Scientist: The target is a DNA methyltransferase from the Terrabacteria group, possibly one domain of it.

Target sequence: MDRALAARMLEVVQDIPPGRVATYGDVAARAGSASPRFAGWVLAHLSDETTPWHRVIRADGRLVAALREEQSRRLRTEGVPVDDGRVDLAHYRLRE

Starting nanobody: QVQLQESGGGLVQAGGSLRLSCAASGSIRSIDFMGWYRQAPGKLRELVAAISDEGDAYYADSVKGRFTISRDNAKNTVYLQMNSLKAEDTAVYYCNAHIMEDEIWTDYWGQGTQVTVSS

The two are predicted to dock like this:
Amino acid sequence: MDRALAARMLEVVQDIPPGRVATYGDVAARAGSASPRFAGWVLAHLSDETTPWHRVIRADGRLVAALREEQSRRLRTEGVPVDDGRVDLAHYRLRE
Amino acid sequence: QVQLQESGGGLVQAGGSLRLSCAASGSIRSIDFMGWYRQAPGKLRELVAAISDEGDAYYADSVKGRFTISRDNAKNTVYLQMNSLKAEDTAVYYCNAHIMEDEIWTDYWGQGTQVTVSS
């Protein structure tokens, strides 16, 4: 596992604006990796209190079940609707 | 449900070595990442090292070059070889397992094992 890659993944997450979301695959791809699992691990284990981890969701638009309540609360505060643990990626996914 | 049991902690002189082991048991299909954290008195728990099920390792800067993490997937066991130990390595060391099941990931933690490095 690459320490520089982990730092790039955290930087990608820091750059997600409020009101938008990215998938774990988006985070990995923007950091130069094919590993959404590593992005998930990085967010779970290397995030700090300033990391907007709540803006990162699964590719099917669903929230991670273990974090669903807290993640939903944070997303809704930022104007991102959560319906049955799901975000509308077509509307809210980070573009470019 | 997963239980983690650490072993190998103890008292060691500075410059010495210890090998920690952590065995996972219970209802396990696979463990995506295993790792070691440590917590010294009055400090926050910090990541020491982690290793994926494919053998890719991650190390904190403070231990890189001195510590080696490895795992035996068949035994669901992770090891931490700690060489060139320093007083600042004194801490309770916790085993961690990160597991993905049915689109849910969960972190499991051991109870900890004390490592004390004397001058």

Every structure and outcome here reflects a computed view of the interface, not a laboratory measurement.

Would the binder be expected to bind better or worse after Tyr58Ser?

Colleague: Far worse, by prediction. Tyr58, in the binder's CDR2 loop, rests against target Met1, Arg3, Trp41 and Leu46 and hydrogen-bonds to Arg3. The variant has no reliable pose. Serine keeps a hydroxyl, but probably cannot fill the space the ring leaves.

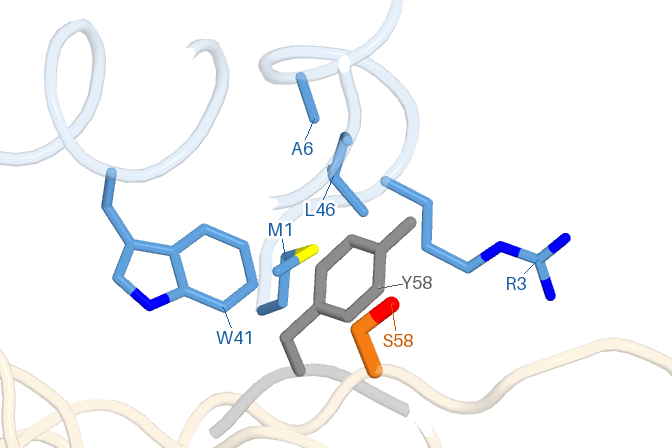
Tyr58Ser near target Met1, Arg3, Trp41 and Leu46, with the old side chain gray, the new one orange and target residues blue. The close-ups each come from a single predicted structure, whose polar contacts are dashed; the text follows the consensus of the predictions, so the two can differ.

Scientist: Should Asp53Asn + Asp56Glu be considered a gain-of-binding variant?

Colleague: No, it is predicted to lose binding. In CDR2, Asp53 forms a salt bridge with target Arg37, and Asp56 lies against target Met1. The new contacts are uncertain, so either the lost charge or the longer glutamate could be responsible.

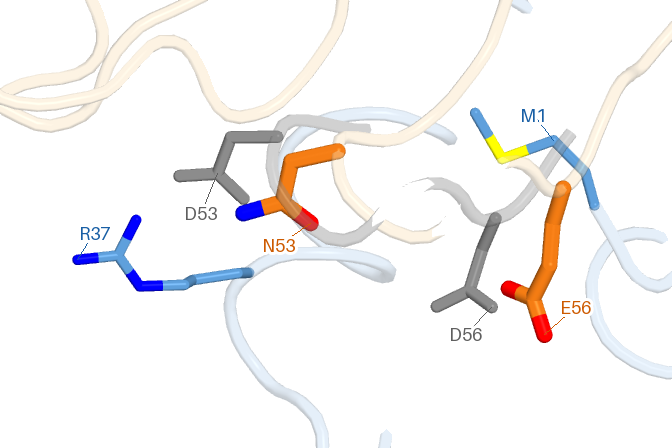
Asp53Asn + Asp56Glu beside target Met1 and Arg37.

Scientist: Frankly, is His98Leu + Glu103Gln bad news for binding?

Colleague: Yes, predicted binding suffers badly. In CDR3, His98 touches target Trp41 and hydrogen-bonds to target His45, while Glu103 pairs with target Arg58. Leucine cannot make that hydrogen bond, nor glutamine that salt bridge, and no dependable pose emerges.

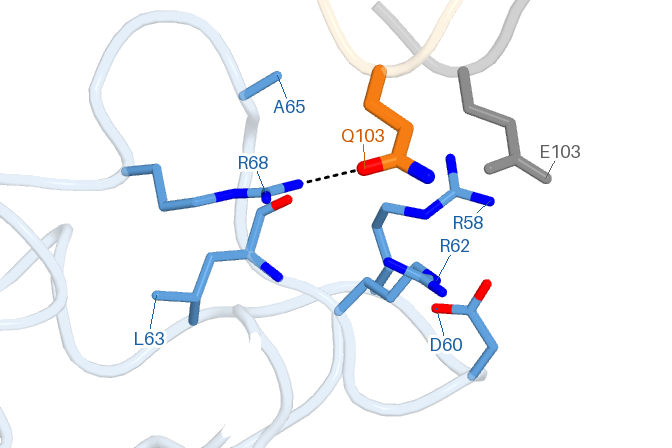
Glu103Gln near target Arg58 and Asp60.

Scientist: Suppose Phe33Arg + Ile51Leu were present. Would this become a poorer binder?

Colleague: Yes, a much poorer one in the prediction, with no settled placement. Phe33 in CDR1 nestles among target Met1, Phe38 and Trp41, whereas Ile51 in CDR2 only grazes that methionine. A charged arginine probably suits this hydrophobic patch poorly, though neither mutation is isolated.

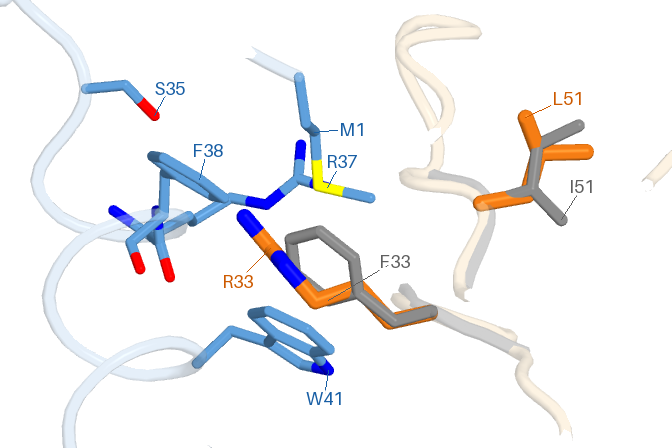
Phe33Arg + Ile51Leu overlaid on the parent's pose, near target Met1, Phe38 and Trp41.

Scientist: Claim: Asp32Trp + Tyr58Ser binds better than the parent sequence. Do the predictions agree?

Colleague: They disagree; it is computed to bind far worse, and its pose is unclear. Asp32 in CDR1 gives up the charge that pairs with target Arg37. Since Tyr58Ser alone causes a large drop, the tryptophan's effect is unknown.

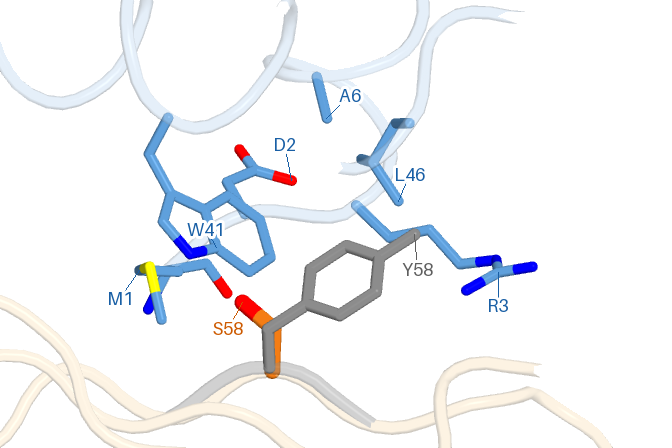
Tyr58Ser overlaid on the parent's pose, near target Met1, Arg3, Trp41 and Leu46.

Scientist: Would Glu103Arg + Asp107Leu be preferred over the parent sequence for engaging the target?

Colleague: No, the parent is predicted to bind far better. The variant cannot be placed confidently, but arginine might repel target Arg58, and leucine cannot keep the hydrogen bond from CDR3's Asp107 to target His45.

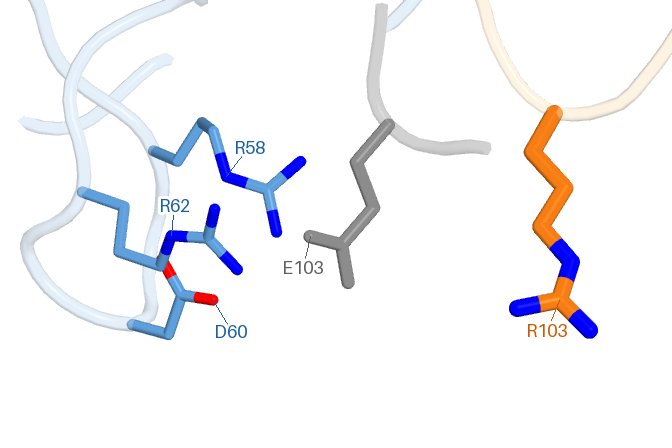
Glu103Arg overlaid on the parent's pose, near target Arg58, Asp60 and Arg62.

Scientist: Would binding be better or worse after Phe33Asp + Ala50Val?

Colleague: Much worse, according to the prediction, which finds no convincing pose. Binder Phe33 and CDR2's Ala50 both lean on target Trp41. Aspartate would be costly to bury there, and valine may crowd the ring.

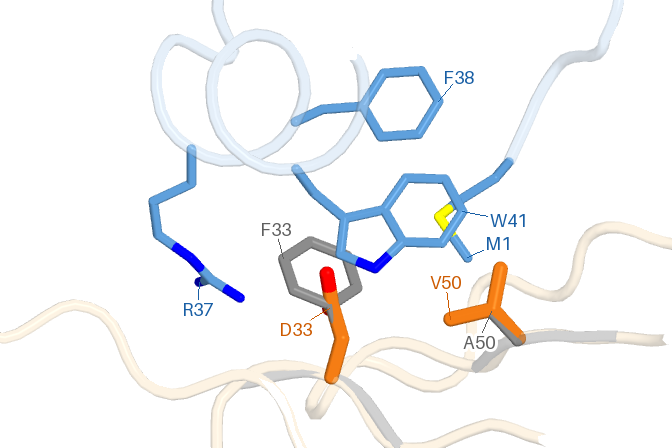
Phe33Asp + Ala50Val overlaid on the parent's pose, near target Met1, Phe38 and Trp41.

Scientist: Does Asp56Arg + His98Asp count as a gain-of-binding variant?

Colleague: No, computed binding falls steeply. One mutation reverses a charge beside target Met1; the other removes the ring that meets target Trp41 and His45. The new arrangement is unresolved. Both variants replacing binder His98 fare badly, which suggests it matters, although each carries another mutation.

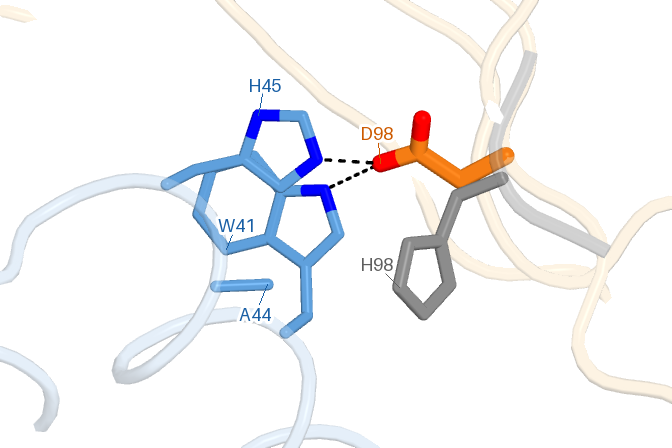
His98Asp beside target Trp41, Ala44 and His45.

Scientist: Is Asp32Asn + Asp56Glu bad news for binding?

Colleague: Yes, binding is expected to suffer. No trustworthy pose results, but asparagine cannot keep the salt bridge to target Arg37. This variant and Asp53Asn + Asp56Glu each neutralize a partner of that arginine, yet their shared glutamate could equally explain both losses.

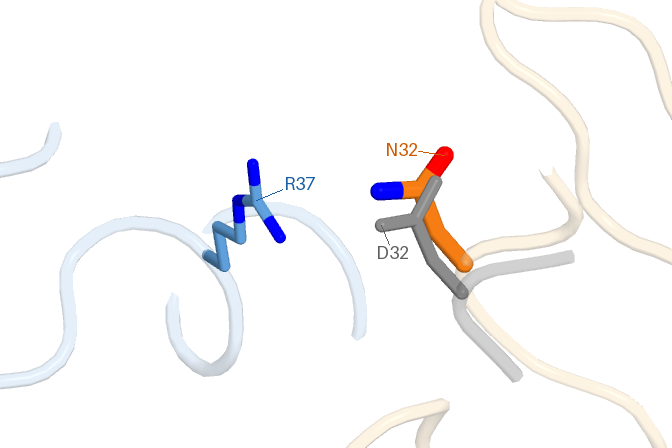
Asp32Asn beside target Arg37.

Scientist: Suppose the binder carried Tyr58Thr. Would it be poorer?

Colleague: Yes, far poorer as modelled, with no clear pose. Like serine, threonine seems too short to span target Met1, Arg3, Trp41 and Leu46, so a hydroxyl alone apparently does not suffice. The starting design remains the parent sequence.

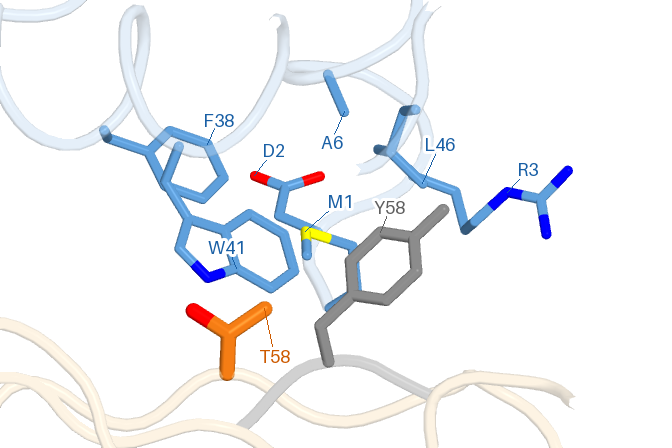
Tyr58Thr among target Met1, Arg3, Trp41 and Leu46.

Scientist: Claim: Ile104Asp + Trp105Phe is a better binder than the parent sequence. Agree or disagree?

Colleague: Agree, it is predicted to bind better. In CDR3, Ile104 has no consistent contact, whereas Asp104 forms a salt bridge with target Arg58 and hydrogen-bonds to the backbone of target Ala65. Binder Phe105 keeps tryptophan's packing against target Ala44, Val64 and Leu67. The added polar contacts plausibly help, though the mutations are not separated. Both join the parent sequence.

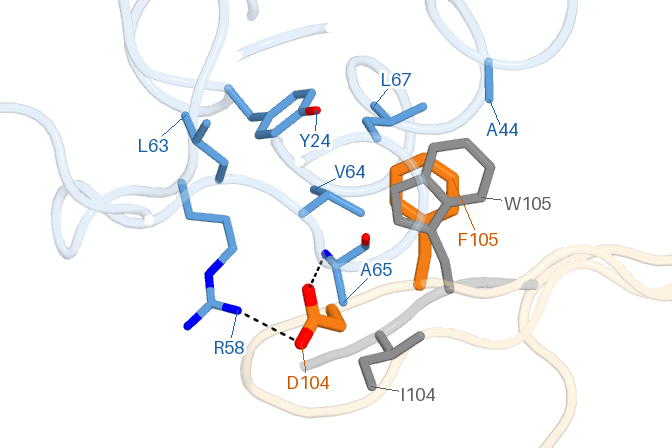
Ile104Asp + Trp105Phe near target Ala44, Arg58, Val64, Ala65 and Leu67.

Scientist: Would Asn96Phe be preferred over this parent sequence?

Colleague: No, the parent has better predicted binding. Asn96 in CDR3 only brushes target His45, while phenylalanine packs against both that histidine and target Trp41. These added contacts do not explain the loss.

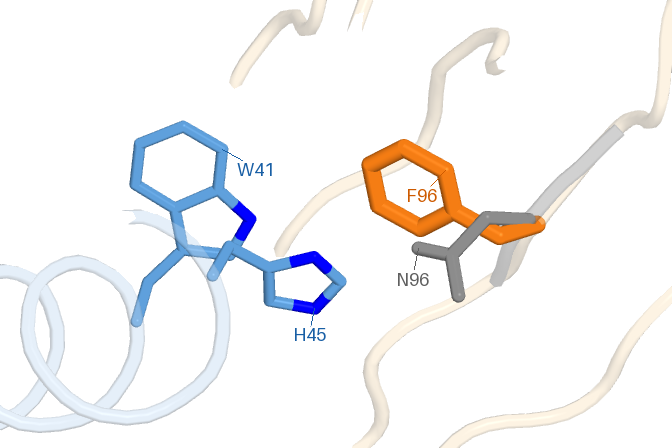
Asn96Phe beside target Trp41 and His45.

Scientist: Would the binder do better or worse after Phe33Tyr?

Colleague: Better, by prediction. Tyrosine keeps the contacts with target Met1, Phe38 and Trp41 and also reaches target Arg37, against which binder Asp32 now packs too. A ring with a polar tip seems to suit a hydrophobic patch with a charged rim. Tyr33 is carried forward.

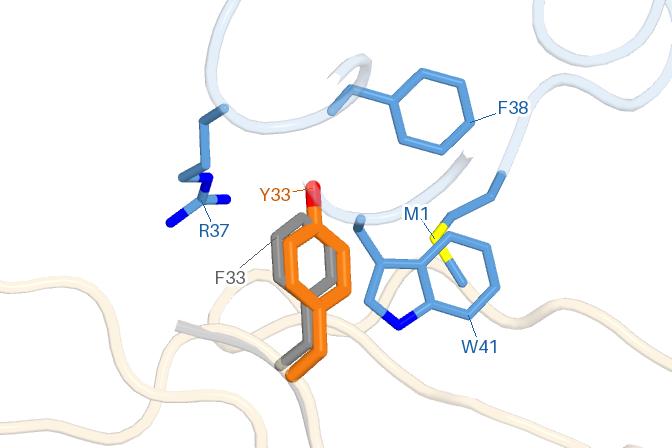
Phe33Tyr among target Met1, Arg37, Phe38 and Trp41.

Scientist: Should Asn96Tyr + Glu103Asp be considered a gain-of-binding variant?

Colleague: No, it loses a great deal of predicted binding. Binder Tyr96 hydrogen-bonds to target Trp41 and rests on target His45. Binder Asp103 still touches target Arg58 but loses the salt bridge, and binder Lys64 comes near the similarly charged target Arg3. Both aromatic replacements at binder position 96 accompany losses, so bulk may be unwelcome there, though the shorter acid could contribute.

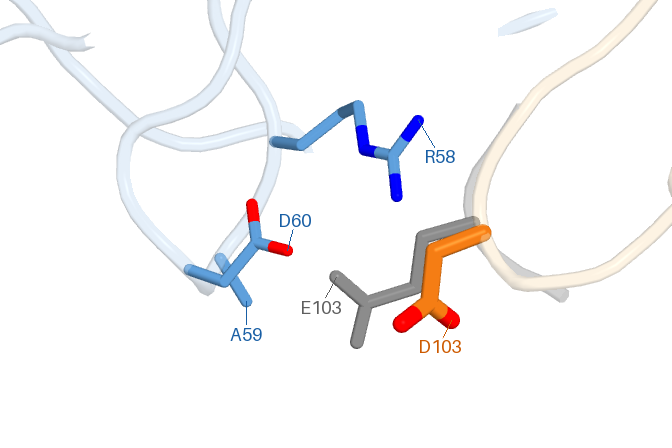
Glu103Asp near target Arg58, Ala59 and Asp60.

Scientist: Plainly, is Ser52Asp + Glu103Gln bad news for binding?

Colleague: No, good news: predicted binding rises, and both mutations are kept. Binder Gln103 gives up the salt bridge but stays against target Arg58, hydrogen-bonds to the backbone of target Ala59 and Asp60, and removes a negative charge beside that aspartate. In CDR2, Ser52 grazes target Arg37; Asp52 grazes it and target Met1, perhaps adding some electrostatic attraction. Either mutation could help. In hindsight, His98Leu looks the likelier culprit in His98Leu + Glu103Gln, although the parent differs.

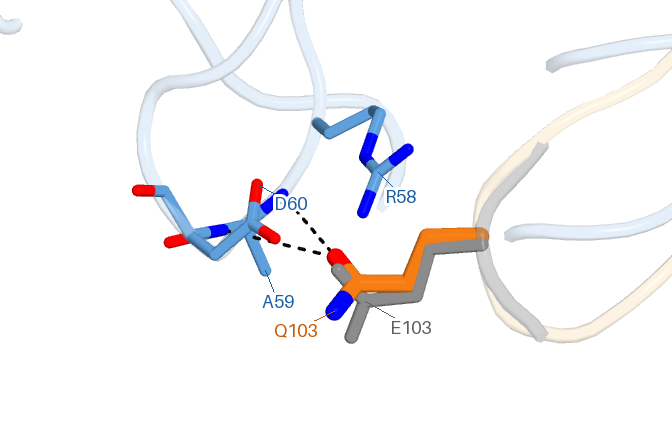
Glu103Gln near target Arg58, Ala59 and Asp60.

Scientist: Suppose Asp56Gly + Phe105Val were present. Would the binder become poorer?

Colleague: Yes, much poorer in the prediction. Binder Gly56 scarcely reaches target Met1. Where binder Phe105 packs against target Ala44 and Val64, valine only skims target Val64 and Ala66, and binder Asp104 loses its own packing on Val64. Both replacements appear too small.

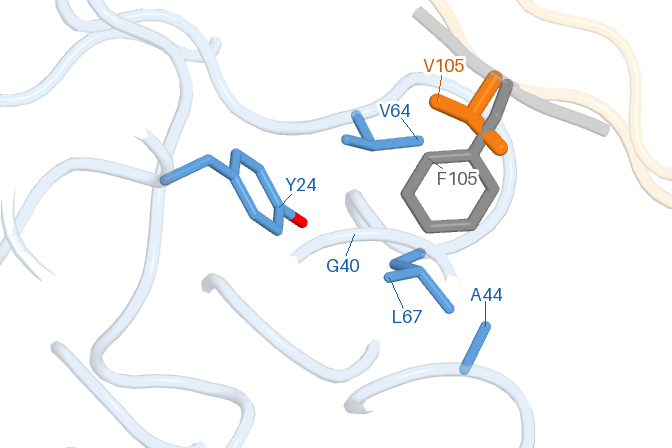
Phe105Val near target Ala44, Val64 and Leu67.

Scientist: Claim: Asp56Val + Asp104Trp binds better than the parent sequence. Agree or disagree?

Colleague: Disagree; it is predicted to bind far worse, without a reliable pose. Tryptophan cannot reproduce aspartate's salt bridge to target Arg58 and may disrupt its contacts with target Val64 and Ala65. The valine beside target Met1 may also contribute.

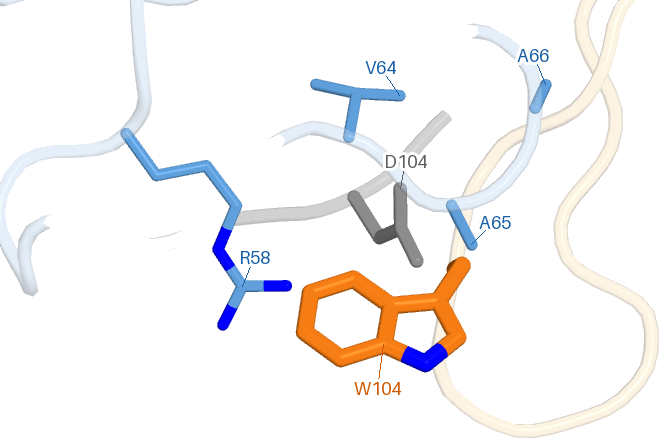
Asp104Trp overlaid on the parent's pose, near target Arg58, Val64 and Ala65.

Scientist: Which design comes out best overall?

Colleague: The one carrying Phe33Tyr + Ser52Asp + Glu103Gln + Ile104Asp + Trp105Phe. It is predicted to bind far better than the starting design, with a confidently modelled interface.

Final sequence: QVQLQESGGGLVQAGGSLRLSCAASGSIRSIDYMGWYRQAPGKLRELVAAIDDEGDAYYADSVKGRFTISRDNAKNTVYLQMNSLKAEDTAVYYCNAHIMEDQDFTDYWGQGTQVTVSS

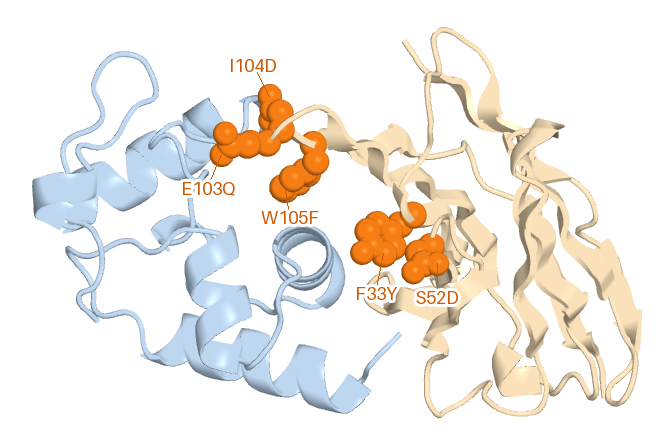
The whole final complex, with the target pale blue, the binder pale orange and side chains that differ from the start as orange spheres.

Scientist: What does this target want from a binder?

Colleague: The predictions favor aromatic rings around target Met1 and Trp41, with tyrosines at binder positions 33 and 58. Binder Leu47, Ala50 and His98 also line that tryptophan, while binder Tyr37, His98 and Asp107 hydrogen-bond to target His45. Phenylalanine at binder position 105 covers target Ala44 and Val64.

They also favor acids facing the target's arginines: binder Asp32 and Asp53 for Arg37, Asp61 for Arg3, and Asp104 for Arg58. With that last pair present, neutral glutamine appears to suit binder position 103, next to target Asp60.

They disfavor small side chains at binder position 58 and aromatic bulk at 96, even when it adds contacts. Less certainly, because the mutations come in pairs, they argue against a charge at binder position 33, replacing His98 or Asp56, shrinking 105 to valine, or removing the aspartates that face the target's arginines.